User: What surface does this minibinder cover on its target, a SnoaL-like domain-containing protein?

Target: MRTSEDRVSALEARLCLLEDEREIGRLVASYGPFVDSGDAEAVAALWIPDGVYDVDGLYMEGRDDIIAMVGSRTHQGFIAGGCAHFQGPVHVTVQGDEATAVSYSQLILSRDNEFQVHRVTAHHWRFVRTDEGWKVSRRTSRALDGNPAAHELLKAGTRGAPATRPTTSSPTAATSPAGSSAVEPA

Starting binder: QQKRFNPNPDIKDPNFRDQARDIVVSYYAAKGDPDPYNLASHGIDIDGMSDEELRDFLYDFESENFSFV

The two are predicted to dock like this:
């Protein structure tokens, strides 16, 4: 039947899948430390150059917008008072050179000599494989405050499916209309 | 509508009030509001605020309402 070369190739494919899942998990886990320490360049480098971060309609397109968010008056205020973007474990579906994930986060603030959960958020992530490794192509975040938009992210992410586009605030970066999930292989 | 992110709108920018409105409208659109431009339905009257009041409102609005980045 198959040669030793065929068995090695099958094992390599399985190993690549495990490595992909682990690399994506590390990427997501690094966001909190980078953003909470104010390392704007490290935060932005998690995305592809024209990647998107949509937080409750605060629509960031490209790394410069993400860098500006970290330097914003609001975010710097959280850093100065003490904050942690605690990222939960990620549920990942790898589909060739693309991947989809969903995760929770908690934004924890130091206030009045206590640590308080300020917000709980659902995150839907899209990733593409690049020659520099996996990068975020789109992250969509919605507060888990009873609004069904967050629930739709959770449903889509656990199925490996794309998130629903925002209705009025999100021109996509100049991507092909040939499929919102089909980002060009890196 | 092409929205451009501006995380700290400059009160001296002649487009300041439009930028502020875009931020708030984008939030309600993302929440699924069927008429996100009707800010009065949420008790928000941008035209009734001074520029300084609007700047301070935006700081509070971003801090409390975005799942903060």
């Amino acid at each position: 039947m198959r040669t030793s070369e065929d068995r090695v190739s099958a094992l390599e494919a399985r190993l690549c899948l495990l490595e992909d899942e682990r690399e994506i998990g590390r990427l997501v886990a690094s966001y909190g430390p980078f953003v909470d320490s104010g390392d704007a360049e490290a935060v932005a480098a998690l995305w592809i150059p024209d990647g998107v971060y949509d937080v409750d309609g605060l629509y960031m397109e490209g790394r410069d917008d993400i860098i500006a968010m970290v330097g914003s008056r609001t975010h710097q205020g959280f850093i100065a008072g003490g904050c942690a973007h605690f990222q939960g474990p990620v549920h990942v579906t790898v589909q060739g050179d693309e991947a989809t994930a969903v995760s929770y986060s908690q934004l924890i603030l130091s206030r009045d000599n206590e640590f308080q959960v300020h917000r709980v958020t659902a995150h839907h992530w899209r990733f593409v494989r690049t020659d520099e490794g996996w990068k975020v192509s789109r992250r969509t975040s919605r507060a888990l405050d009873g609004n069904p938009a967050a629930h739709e992210l959770l449903k889509a992410g656990t199925r490996g499916a794309p998130a629903t586009r925002p209705t009025t605030s999100s021109p996509t970066a100049a991507t092909s209309p040939a499929g919102s999930s089909a980002v060009e292989p890196a | 509508q092409q929205k451009r992110f501006n995380p700290n709108p400059d009160i001296k920018d002649p487009n300041f009030r439009d930028q502020a409105r875009d931020i708030v409208v984008s939030y309600y659109a993302a929440k699924g509001d069927p008429d996100p431009y009707n800010l009065a339905s949420h008790g928000i009257d941008i035209d009734g605020m001074s520029d300084e009041e609007l700047r301070d409102f935006l700081y509070d609005f971003e801090s409390e309402n975005f799942s903060f980045v």

Model: The 69-residue binder covers a patch of strands, helices and loops that mixes hydrophobic target residues, such as L58, M60 and M69, with charged ones, such as D56, R73 and R119. It reaches them with an N-terminal loop, two helices and a C-terminal tail. All structures and outcomes here are computed predictions, with no measured affinities behind them. Each design is compared with the template, the best binder so far, and residues are the binder's unless marked as the target's.

User: What does P7F/E64R do?

Model: It is expected to reduce affinity. In the template, loop residue P7 rests against target A68 and S72, while E64 in helix 2 makes a backbone hydrogen bond to target R119. The variant cannot be placed reliably, so neither swap can be singled out.

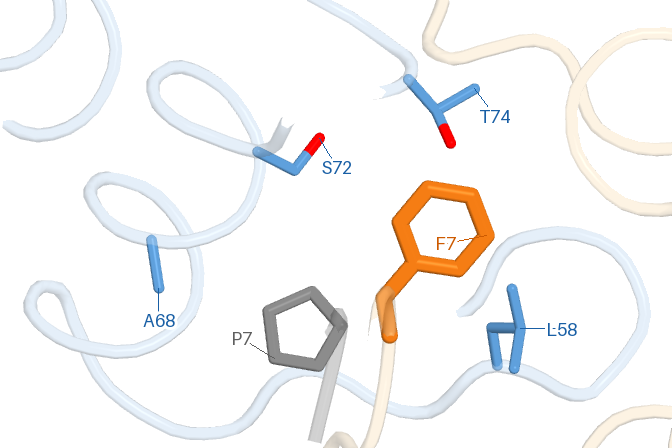
P7F near target L58, A68, S72 and T74, with the old side chain gray, the new one orange and target residues blue. Here and below, any dashes link polar atoms that lie close in one sampled model; some don't hold up in repeat predictions, and the text doesn't count them.

User: And R4L/F5N, in the N-terminal loop?

Model: Computed binding goes down. R4 only grazes target E61, but F5 lies against target L58, M60, D65 and M69. Polar asparagine may suit that largely hydrophobic patch poorly, though there is no dependable model of the new contacts.

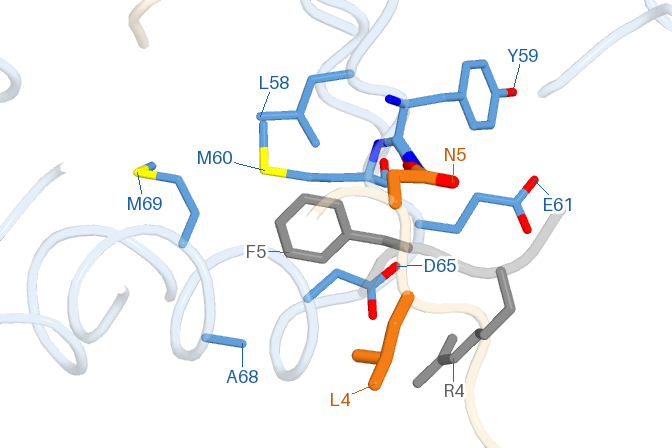
R4L/F5N beside target L58, M60, E61, D65 and M69.

User: How about E62M/V69A?

Model: The pair is predicted to destabilize the complex. E62 in helix 2 hydrogen-bonds to target T74. The terminal V69 touches target Y53 and M69, and its backbone bonds to target Y31 and H85. With the variant's position uncertain, the cause stays open.

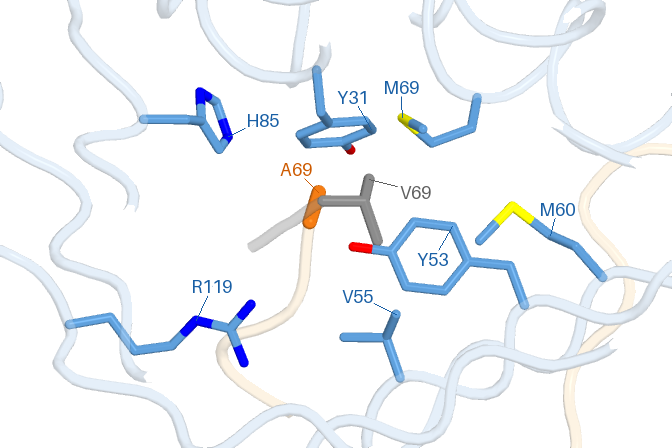
V69A among target Y31, Y53, M69 and H85.

User: What happens with S26F/A29L in helix 1?

Model: This design is expected to be a weaker binder. S26 sits against target G57, while A29 has no consistent partner. A phenyl ring might crowd the target's backbone there, but no trustworthy structure confirms it.

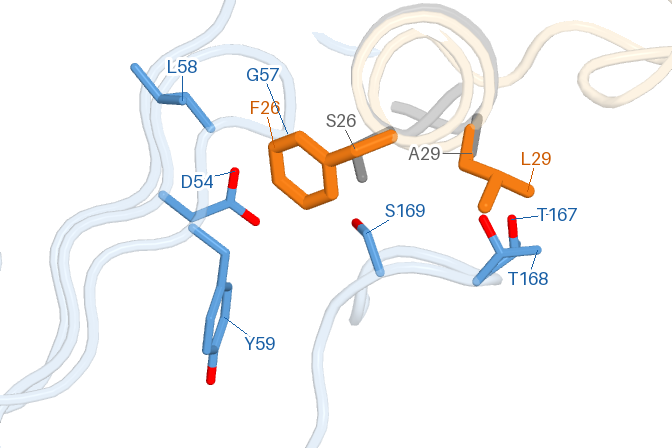
S26F/A29L overlaid on the template's pose, near target D54, G57, L58 and Y59.

User: And K31R/Y59D?

Model: Computed binding is about level, so the template stays. Arginine at 31 preserves the salt bridge to target D145. In helix 2, Y59 leans on target R73 and T74, whereas D59 forms a salt bridge with that arginine. The binder shifts, and the backbone of V69 trades target H85 for target Y53. These gains and losses may cancel.

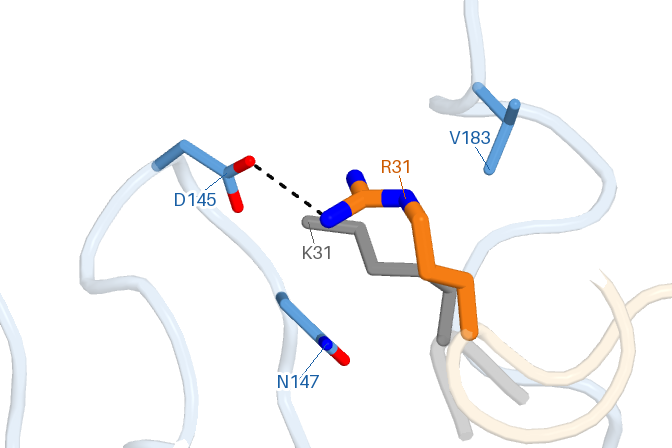
K31R beside target D145 and N147.

User: What about N65E/S67Q?

Model: The modelled interaction gets weaker. N65 hardly reaches the target, but S67 in the tail hydrogen-bonds to target D56 and touches target T121. The longer glutamine may fit badly there, a guess because the variant has no clear placement.

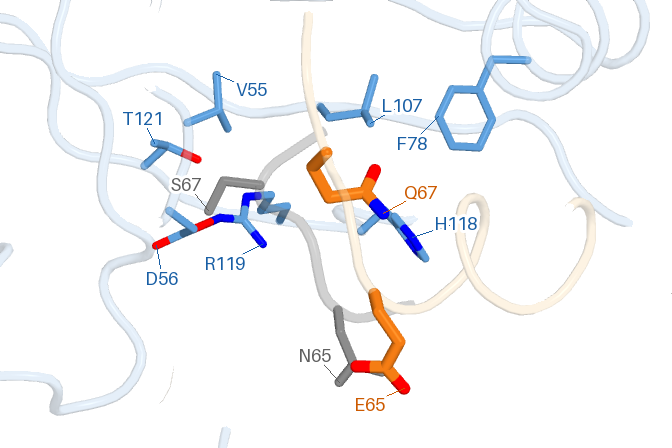
N65E/S67Q near target D56, R119 and T121.

User: How does S26K/E64Q fare?

Model: These swaps are expected to reduce affinity. They put a long, charged side chain where serine meets target G57 and remove an acid near target R119. Either could matter, and the prediction is too uncertain to show new contacts.

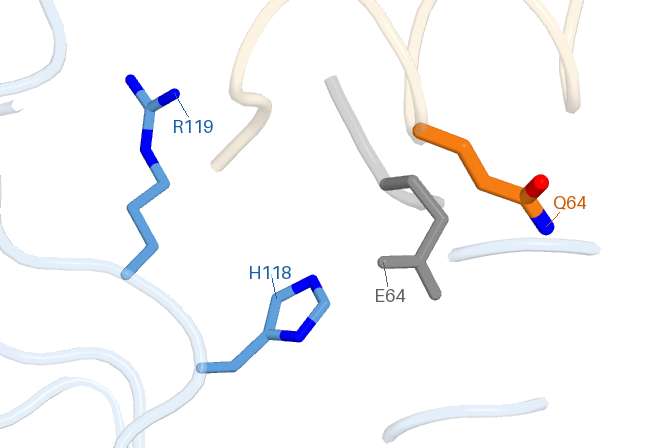
E64Q beside target H118 and R119.

User: And F5H/F66E?

Model: They are predicted to destabilize the complex. Both phenylalanines touch target L58, and F66 in the tail also meets target D56. Glutamate could sacrifice hydrophobic contact and repel that aspartate, although no reliable arrangement emerges to check this.

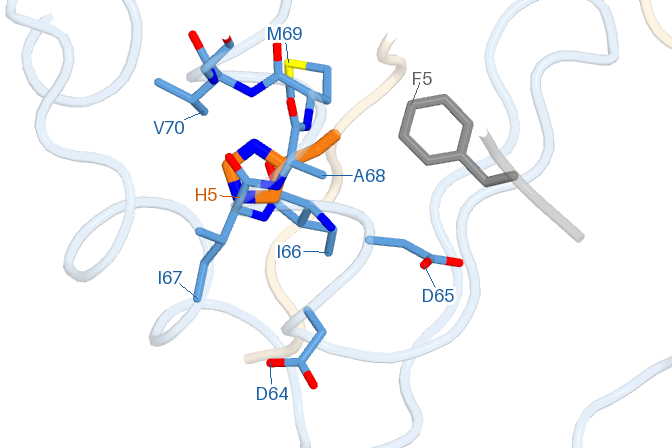
F5H overlaid on the template's pose, near target D65, A68 and M69.

User: What does Y59Q/F66Q give?

Model: Computed binding drops. The template's rings cover target R73 and T74 from position 59, and target D56 and L58 from position 66. Glutamine offers neither a hydrophobic face nor a charge, a possible explanation, but the variant's contacts are unresolved.

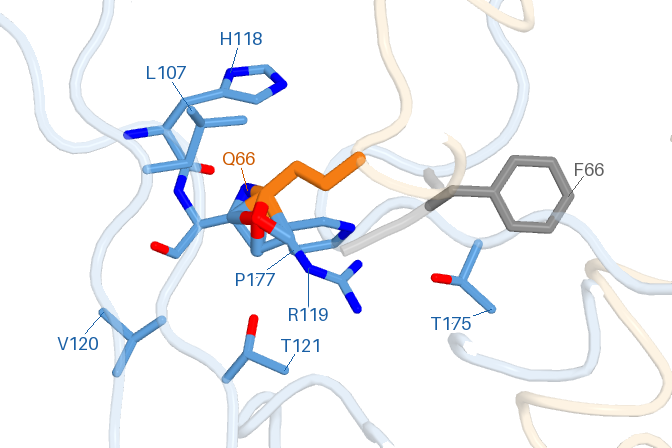
F66Q with target L107, H118, R119 and T121.

User: What about R55Q/F68K?

Model: A weaker binder is expected. R55 in helix 2 lies close to the like-charged target R73, and F68 touches target T74 while its backbone bonds to target H85. Losing the ring may outweigh any relief of repulsion, though the variant cannot be positioned with confidence.

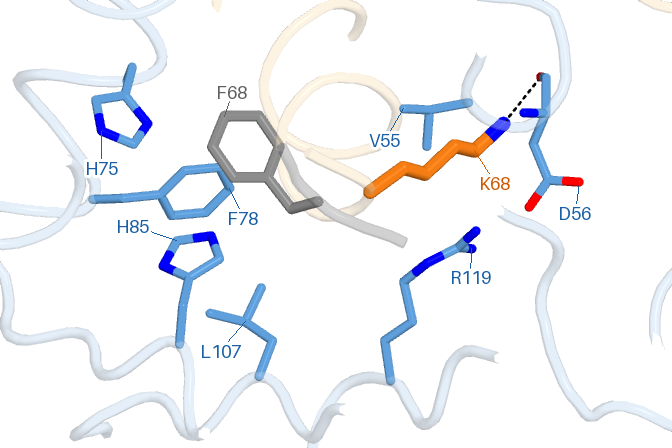
F68K among target H75, F78, H85 and R119.

User: And F5L/Y59D?

Model: The modelled interaction gets much stronger, and this design becomes the template. The binder shifts: in place of F5's hydrophobic contacts, L5 makes a backbone-to-backbone hydrogen bond with target strand residue Y59. Q2 also meets that tyrosine, and P7 reaches target M60. The binder's D59 forms a salt bridge with target R73. Since Y59D changes little alongside K31R, leucine may be what lets the loop settle against the strand, but neither swap is tested alone.

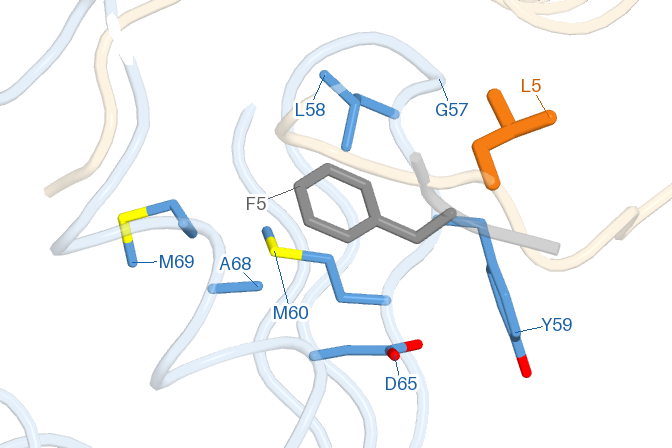
F5L beside target L58, Y59, M60 and M69.

User: What does Y27N/V69A do on that template?

Model: It is expected to enhance affinity, and both swaps carry forward. In helix 1, Y27 simply rests on target D56, whereas N27 hydrogen-bonds to its backbone. A69 gives up valine's contacts with target H85, S105, H123 and R139 but keeps a backbone bond to target Y31. L5 and P7 gain contact with target L58, while K31 loses its salt bridge. V69A also appears in a design predicted to be weaker, so its partner swap or the template seems to matter.

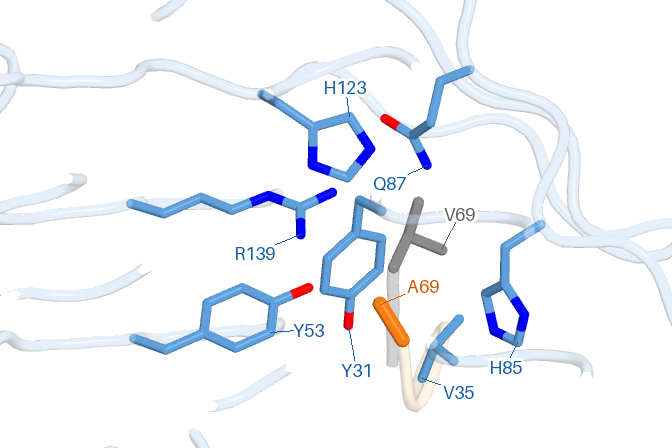
V69A among target Y31, Y53, H85, H123 and R139.

User: How about N8S/A30E?

Model: Computed binding goes down sharply. Loop residue N8 touches target S72 and hydrogen-bonds to the backbone of target R73, while A30 in helix 1 nestles against target D56 and R142. Serine may be too short, or glutamate too large and acidic beside the aspartate. No credible pose is available to decide.

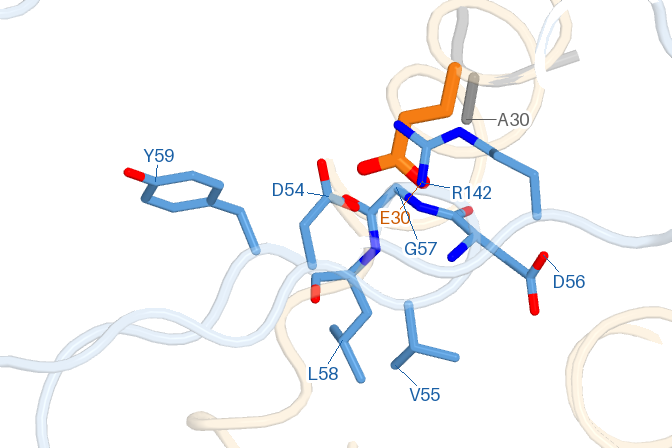
A30E overlaid on the template's pose, near target D56, G57 and R142.

User: And S26Q/F66I?

Model: The modelled interaction is essentially unchanged, and the swaps are not kept. Q26 adds a hydrogen bond to the backbone of target G57. I66 stays on target L58 and trades target D56 for V55, while A30 loses its backbone bond to target N147. Position 66 thus appears to tolerate a hydrophobic side chain without a ring.

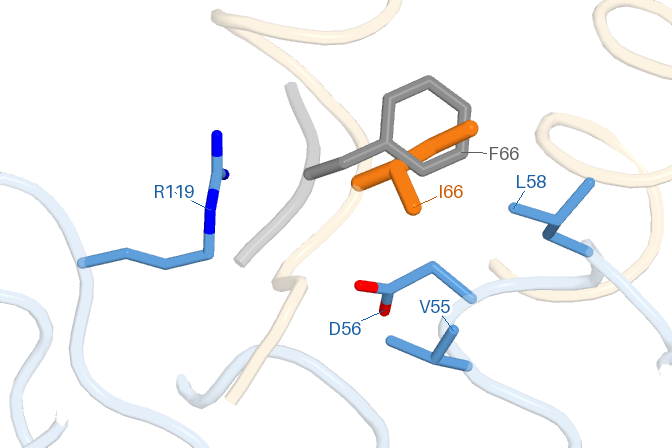
F66I beside target V55, D56 and L58.

User: What happens with R4N/S63N?

Model: It is predicted to destabilize the complex greatly. R4 now has a salt bridge with target D65, which N4 only brushes. N63 in helix 2 keeps serine's backbone bond to target H118 and adds contact with target F78, but S67 loses hydrogen bonds to target D56 and R119. The missing charge pair, the disturbed tail or both could be responsible.

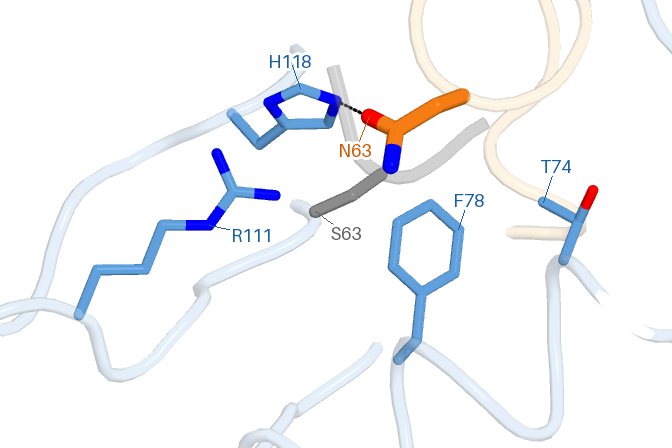
S63N near target T74, F78, R111 and H118.

User: What about E62M/S67N?

Model: This is expected to be a stronger binder, and it becomes the template. M62 still lies against target T74, without glutamate's hydrogen bond. N67 keeps the backbone bond to target D56 and touches target T121, shedding serine's other hydrogen bonds. The benefit may arise nearby: E64 gains a salt bridge with target R111, S63 meets target F78, and F68 reaches target S72. The two swaps' shares cannot be separated.

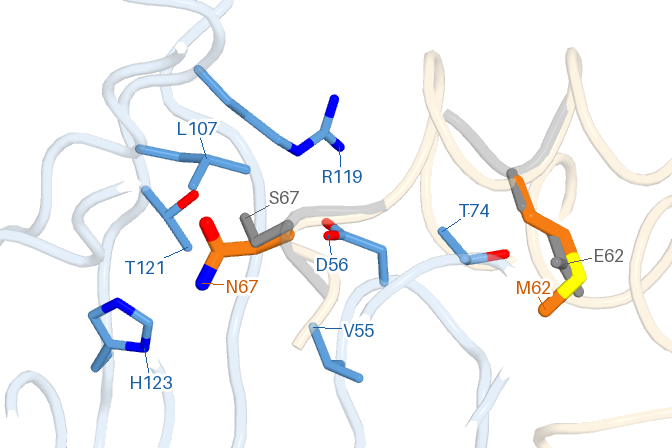
E62M/S67N with target D56, T74, R119 and T121.

User: And K3Q/N27Y?

Model: The modelled interaction weakens. Position 3 scarcely contacts target Y59 with either side chain. Restoring tyrosine at 27 removes the hydrogen bond to the backbone of target D56, and E64 loses its salt bridge although K31 regains one. This fits a preference for asparagine at 27, without isolating it.

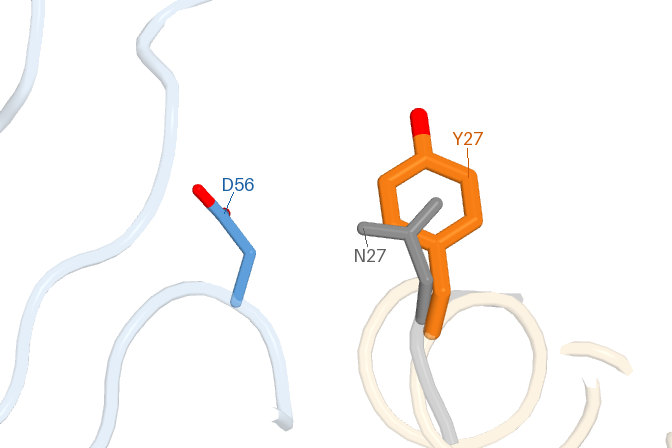
N27Y beside target D56.

User: How does R4F/N65E fare?

Model: It is expected to reduce affinity substantially. F4 lies across target Y59, M60 and E61 but cannot replace arginine's salt bridge to target D65. E65 retains the backbone bond to target R119. The tail gains some contacts, while Q2, A30 and E64 lose polar links to target D54, N147 and R111. As with R4N, losing the positive charge is a plausible cause.

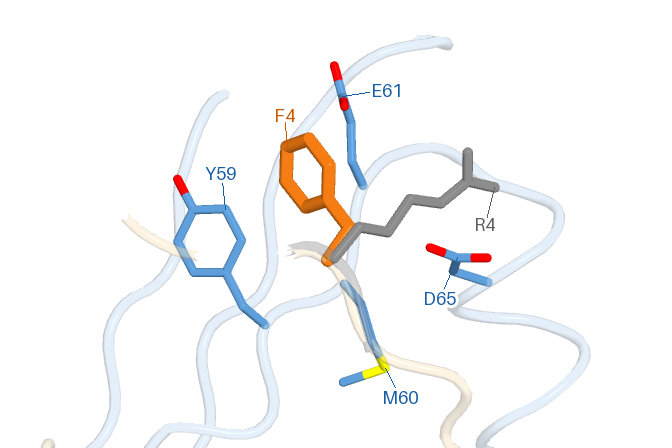
R4F near target Y59, M60, E61 and D65.

User: Which design comes out best overall?

Model: The one carrying F5L/Y27N/Y59D/E62M/S67N/V69A, which is expected to be a much stronger binder than the start.

Its sequence: QQKRLNPNPDIKDPNFRDQARDIVVSNYAAKGDPDPYNLASHGIDIDGMSDEELRDFLDDFMSENFNFA

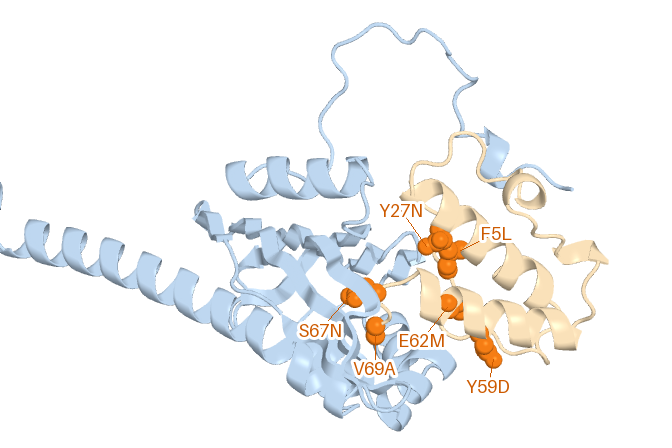
The whole final complex, with the target pale blue, the binder pale orange and side chains that differ from the start as orange spheres.

User: So what does this target want from a binder?

Model: The predictions favor hydrophobic contacts and backbone hydrogen bonds, supported by matched charges. Because the swaps come in pairs, each position's preference is an inference.

In the N-terminal loop, they favor arginine at 4 for target D65, leucine at 5 along target L58 and Y59, proline at 7 against target M60, A68 and M69, and asparagine at 8 for the backbone of target R73. Helix 1 suits asparagine at 27 and a small residue at 30, both beside target D56. Helix 2 suits acids at 59 and 64, facing target R73 and R111, with methionine at 62 on target T74 and serine at 63. The tail does best with hydrophobic residues at 66 and 68 against target L58, and compact ones at 67 and 69, whose backbones bond to target D56 and Y31.

The predictions argue against removing the charges at 4 and 64, putting polar residues at 5, 66 or 68, or placing a large acid at 30. Context matters too: E62M and V69A lower computed binding together on the starting binder, yet both belong to the best design.